Nanobody designs against the ribonuclease VapC

The target is the ribonuclease VapC: MERSLLDTDVYSEILRSKNPKIVERSDIYRAQFDRFTLSTVTVVELVSGLQRLQRNARIEALLDALDAEEVLPIDLDSATIAGRIHGDLVRTGRTIGHADPMIAAVAIRYALTLVTGNTQHFQRIVDLGYPLRLDDWRS

The starting binder is this nanobody, numbered sequentially along its chain: QLQLVESGGGLVQAGGSLRLSCTASGSTRLMGWFRQGPGKEREFVAVIGTSGGSTYYVDSVKGRFTISRDNAKNTLYLQMNSLKSEDTAVYYCAASGSDPRDPKFYWGKGTRVTVSS

Every structure and effect on binding described here comes from computation rather than from an experiment.

Problem. In the starting binder, G49 only grazes target E24, and G97 has no steady contact. What does G49A/G97P do?

Solution. The modelled interface deteriorates, and the start remains the current lead. No reliable binding pose emerges. Proline may restrict a loop that needs glycine's flexibility, though the two replacements are not tested separately here.

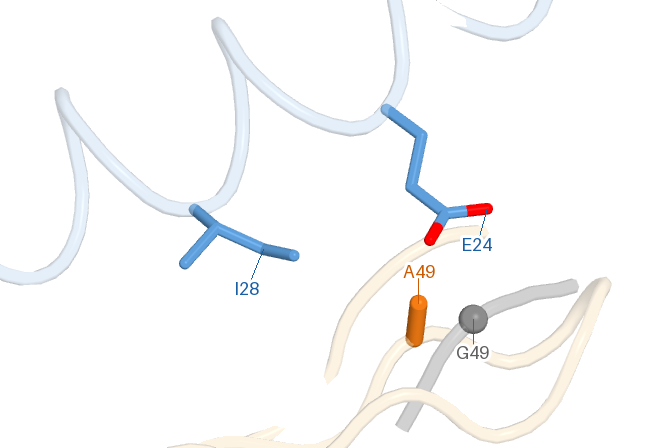
G49A beside target E24 and I28, with the old side chain gray, the new one orange and target residues blue. In every panel, a dashed line is a polar contact in that particular model; the text follows the consensus of the predictions, so the two can differ.

Problem. Binder G49 sits at the edge of target E24, while G52 makes no lasting contact. How does G49V/G52S fare?

Solution. This design is predicted to bind more tightly and becomes the current lead. V49 packs against target E24 and I28, and S52 hydrogen-bonds to that same glutamate. Added nonpolar surface, a hydroxyl suited to the carboxylate, or both could account for the gain.

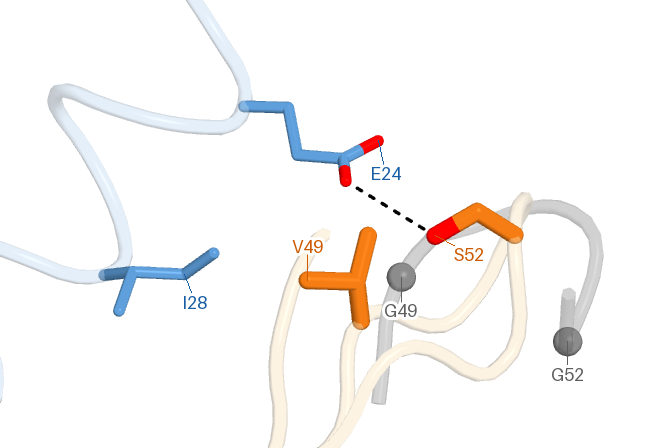
G49V/G52S with target E24 and I28.

Problem. Binder V49 now rests on target E24 and I28, and P103 has no regular partner. What follows from V49A/P103R?

Solution. The modelled interface improves, so both replacements carry forward. A49 still meets target E24, and binder P100 gains packing against target V23. R103 lies near target R30, a like charge that should repel it, so the contacts explain the result only partly.

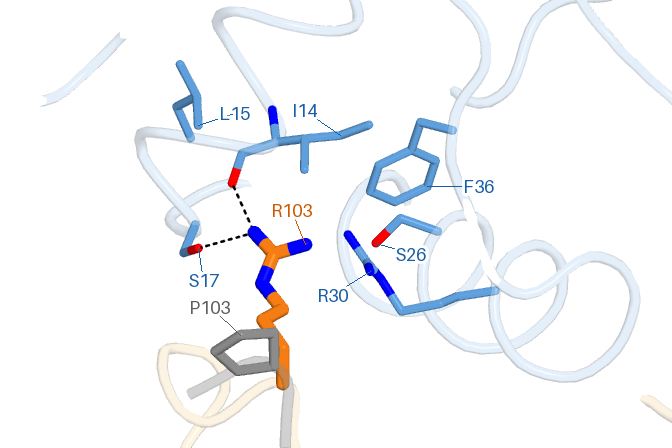
P103R among target residues including S17, S26 and R30.

Problem. Binder V47 brushes target I28 and A31, and S54 brushes target E24. What is the effect of V47T/S54Y?

Solution. The pair is predicted to be very harmful and is dropped. T47 stays marginal, Y54 packs against target I28, and binder P100 loses target V23. The bulky ring or the more polar threonine may disturb the fit over this nonpolar patch.

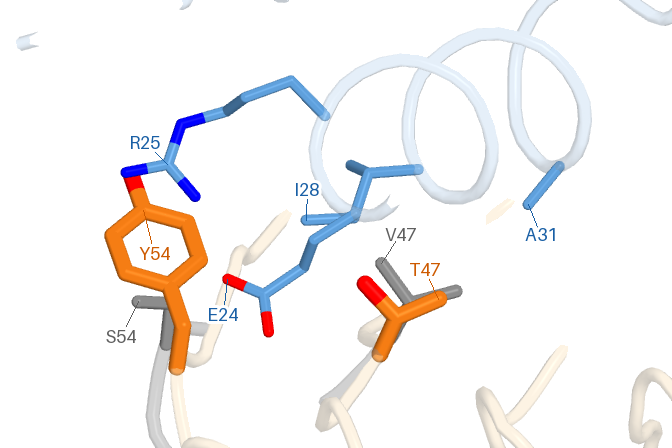
V47T/S54Y with target E24, R25, I28 and A31.

Problem. Binder S52 hydrogen-bonds to target E24, and Y56 lies against target M1 and I28. What happens with S52G/Y56G?

Solution. Predicted binding is weaker, and the current lead stands. Both glycines make only faint contact. Binder S54 takes over the bond to target E24, and binder F44 and V47 replace F34 against target A31. These adjustments apparently fail to offset the missing side chains.

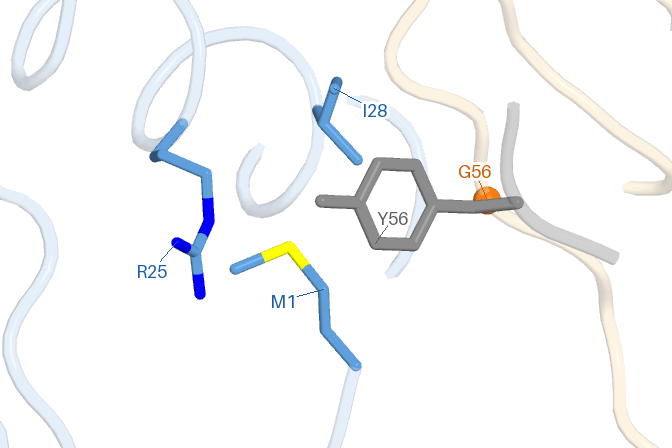
Y56G with target M1, R25 and I28.

Problem. Binder V47 lightly touches target I28 and A31, while Y56 covers target M1 and I28. How does V47T/Y56N compare?

Solution. The modelled interface deteriorates sharply, and neither replacement is kept. T47 packs against target I28, but N56 hardly reaches the target and binder P100 leaves target V23. In this pose, two small polar residues may cover the hydrophobic surface poorly.

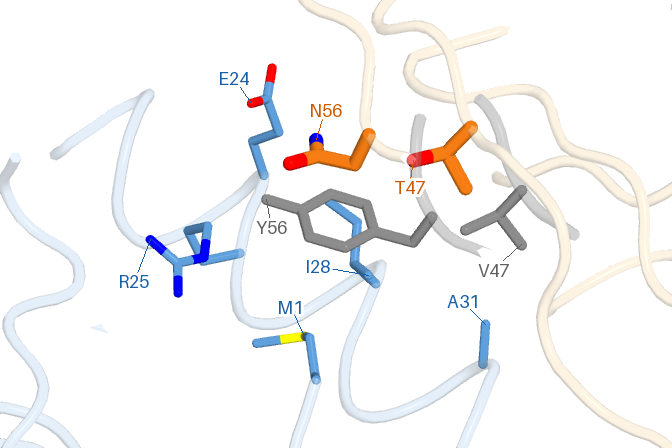
V47T/Y56N near target M1, E24, I28 and A31.

Problem. Binder S52 donates a hydrogen bond to target E24, and S96 just reaches target D27. What does S52G/S96D do?

Solution. This design is predicted to bind far more weakly and is set aside. It has no dependable pose. Plausibly, removing the hydroxyl costs a bond while the new aspartate is repelled by target D27.

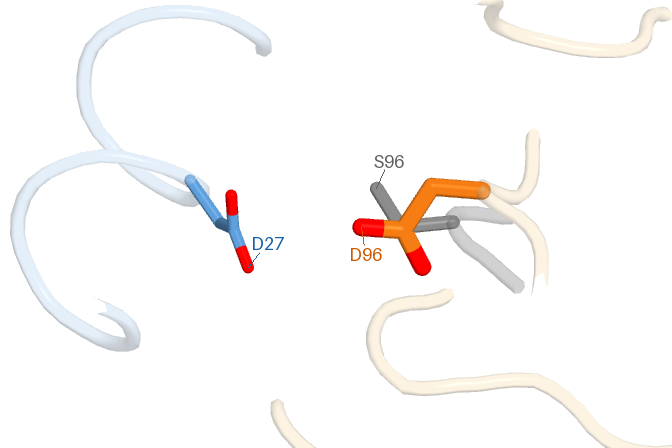
S96D beside target D27.

Problem. Binder R29 forms a salt bridge with target D27, and S51 skims target E24. What comes of R29K/S51I?

Solution. A large deterioration of the modelled interface leaves the current lead in place. K29 keeps the bridge and binder R103 adds another to target D27, while I51 has no steady contact and binder P100 loses target V23. These contacts do not readily explain so large a loss.

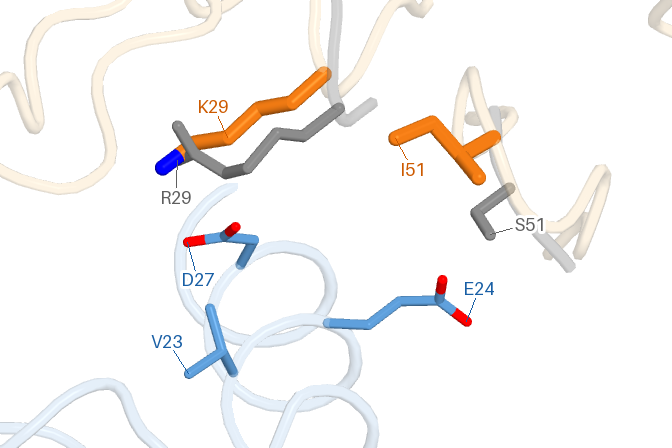
R29K/S51I with target V23, E24 and D27.

Problem. Binder A49 packs against target E24, and Y56 against target M1 and I28. How does A49H/Y56I fare?

Solution. Much weaker binding is predicted, so the design is dropped. H49 still meets target E24, to which binder S54 gains a hydrogen bond, and I56 keeps target I28 but loses M1. Histidine may crowd its site, or isoleucine may fit less well than the flat ring.

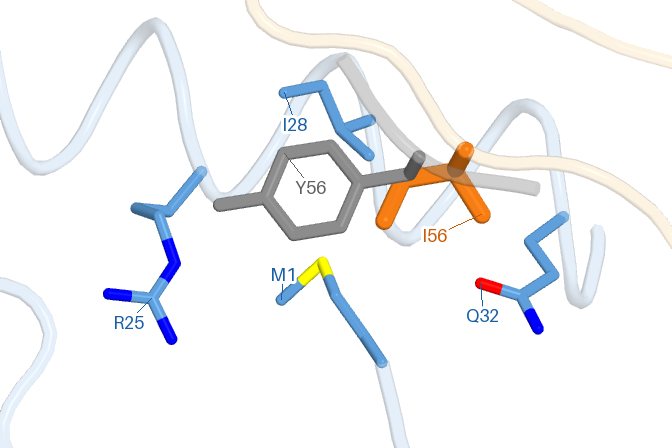
Y56I with target M1, R25, I28 and Q32.

Problem. Binder A49 rests on target E24, and R103 sits near the like charge of target R30. What is the effect of A49Y/R103I?

Solution. The pair is predicted to be harmful and is not kept. The new contacts look attractive: Y49 packs against target E24 and D27 and hydrogen-bonds to the latter, while I103 lies against target R30. However, binder P100 loses target V23, so accommodating the large ring may cost fit elsewhere.

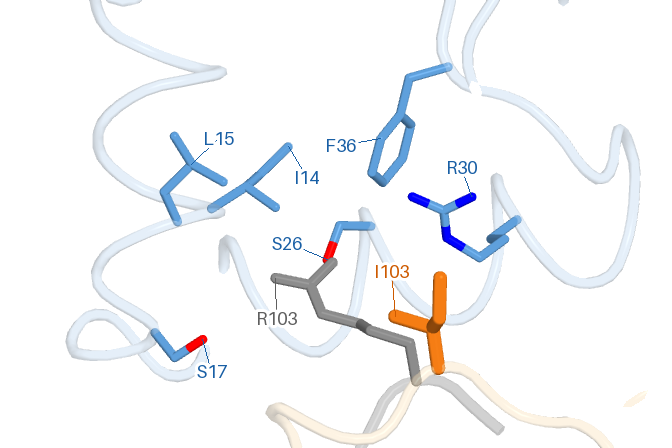
R103I among target residues including S26, R30 and F36.

Problem. Binder R29 pairs its charge with target D27, and Y56 leans on target M1 and I28. What happens with R29Y/Y56A?

Solution. The modelled interface improves, making this design the current lead. Y29 packs along target E24 and D27 and hydrogen-bonds to the latter, while A56 makes only glancing contacts. The pose shifts: binder F44 replaces F34 against target A31, and the backbone of binder Y57 bonds to target Q32. Binder L30 leaves target I28, and P100 leaves target V23. Adding one ring and removing another may together let the nanobody settle differently along the helix.

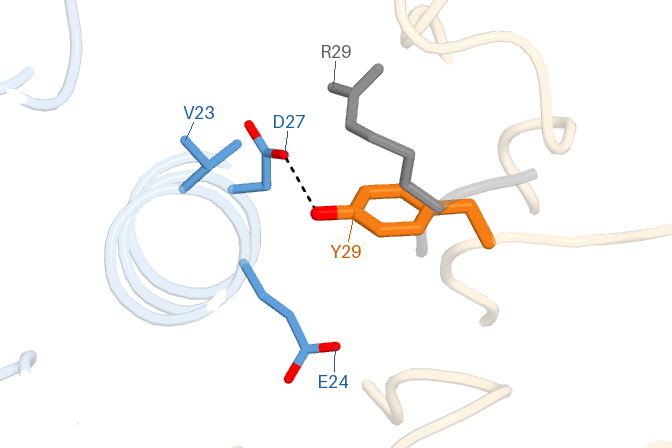
R29Y with target V23, E24 and D27.

Problem. Binder V47 grazes target I28 and A31, and S52 bonds to target E24. How does V47N/S52K compare?

Solution. It is predicted to bind much more weakly, and the current lead holds. The binder cannot be placed with confidence. Asparagine may suit the nonpolar patch poorly, and lysine, despite its complementary charge, may be too long for serine's place.

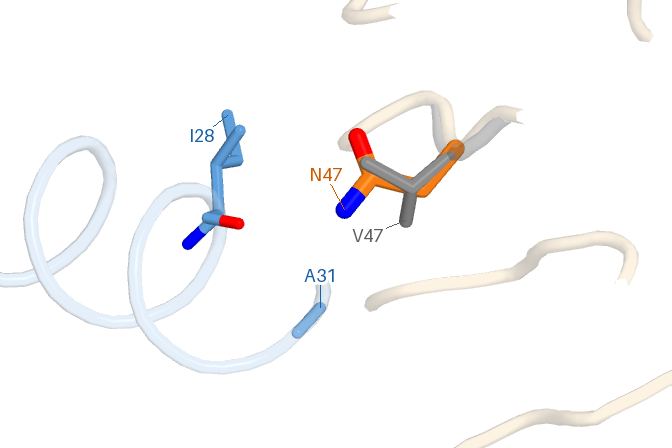
V47N laid onto the earlier design's pose, with target I28 and A31.

Problem. Binder Y29 lies along target E24 and D27, bonding to the latter, and A49 touches target E24. What does Y29R/A49K do?

Solution. The modelled interface deteriorates greatly, and both replacements are discarded. The pose shifts, and binder F44 loses target A31 and Q32. R29 scarcely reaches target D27, and K49 scarcely reaches target E24. Opposite charges that form no salt bridge probably cannot replace close packing.

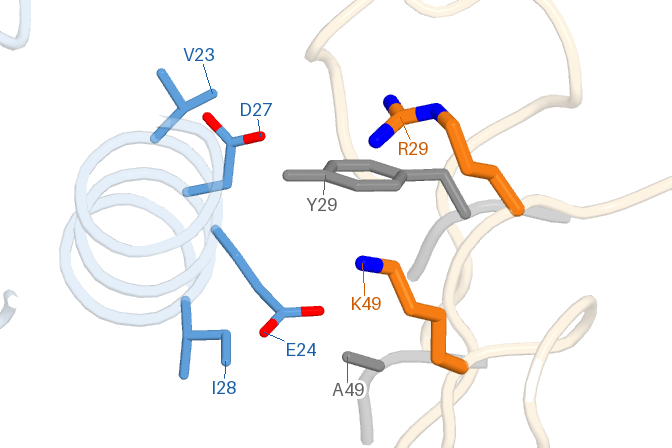
Y29R/A49K with target V23, E24, D27 and I28.

Problem. Binder Y29 and L30 both pack against target D27, with Y29 also bonding to it and covering target E24. What follows from Y29L/L30F?

Solution. The pair is predicted to be strongly harmful and is left behind. No trustworthy pose is available to inspect. Leucine cannot supply tyrosine's hydrogen bond, and phenylalanine may be too bulky next to it.

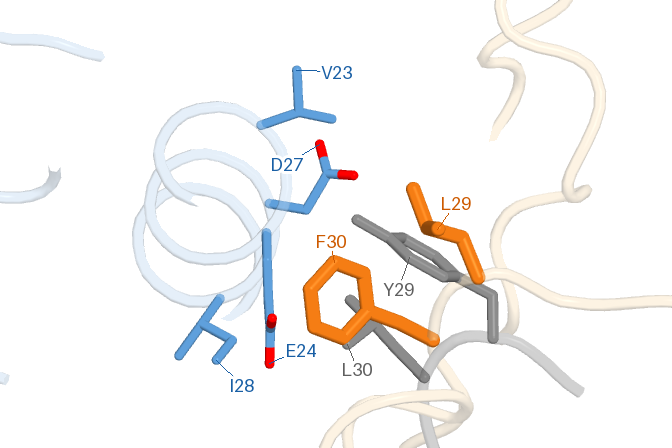
Y29L/L30F with target V23, E24, D27 and I28.

Problem. Binder S52 hydrogen-bonds to target E24, while S54 skims target E24 and I28. How does S52R/S54H fare?

Solution. The design is predicted to bind more weakly, so the current lead stays. R52 forms a salt bridge with target E24 and packs against target K21, and H54 meets target R25. Placing arginine near these positive side chains may offset the bridge, though the contacts give no firm explanation.

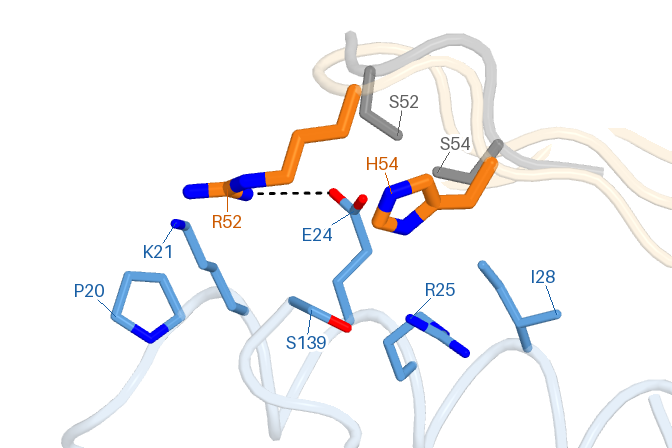
S52R/S54H near target K21, E24, R25 and I28.

Problem. Binder L30 rests against target D27, and F105 against target A31. What is the effect of L30D/F105L?

Solution. The modelled interface deteriorates severely, and the design is not kept. Its pose is uncertain. The new aspartate probably repels target D27, and the smaller leucine may cover target A31 less well.

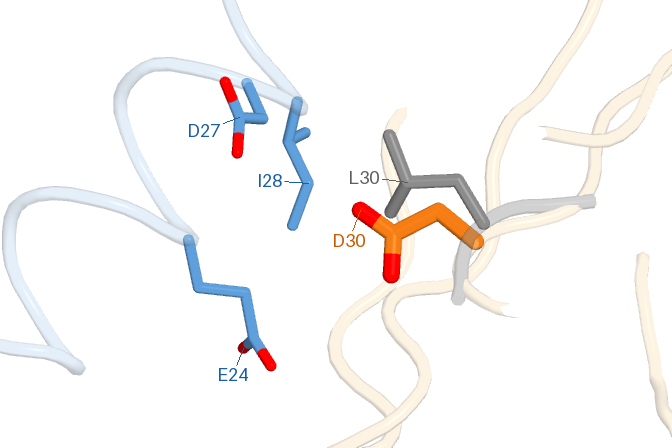
L30D laid onto the earlier design's pose, with target E24, D27 and I28.

The best design overall carries R29Y/G49A/G52S/Y56A/P103R, has a confidently modelled interface, and is predicted to bind far more tightly than the start: QLQLVESGGGLVQAGGSLRLSCTASGSTYLMGWFRQGPGKEREFVAVIATSSGSTAYVDSVKGRFTISRDNAKNTLYLQMNSLKSEDTAVYYCAASGSDPRDRKFYWGKGTRVTVSS

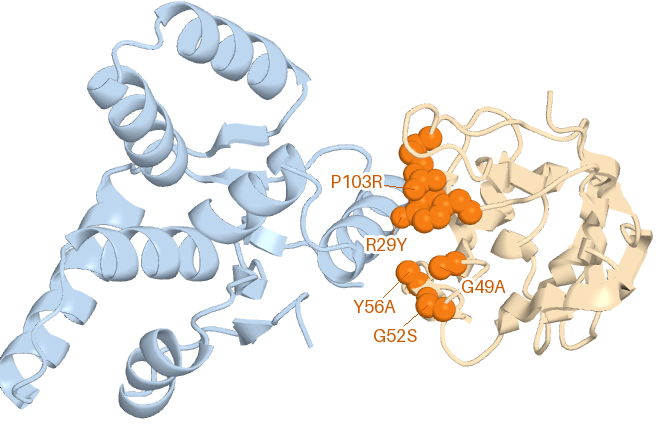
The final complex, with the target pale blue, the binder pale orange and side chains that differ from the start as orange spheres.

The predictions favor a binder that fits closely along the target helix from E24 to Q32. At the acidic end, they favor neutral side chains that pack or donate hydrogen bonds: binder Y29 and L30 against target D27, and Y29, a small A49 and S52 around target E24. At the other end, the aromatic binder residues F44 and F105 cover target A31, while F44 and the Y57 backbone engage target Q32. Alanine at binder position 56 is favored together with Y29, and arginine at 103 together with A49.

Because the replacements come in pairs, the warnings for single positions are tentative. The predictions disfavor designs with aspartate near target D27, polar residues at binder position 47, or bulky ones at 49 and 54, as well as those that give up S52. An added salt bridge alone is no assurance of tighter predicted binding.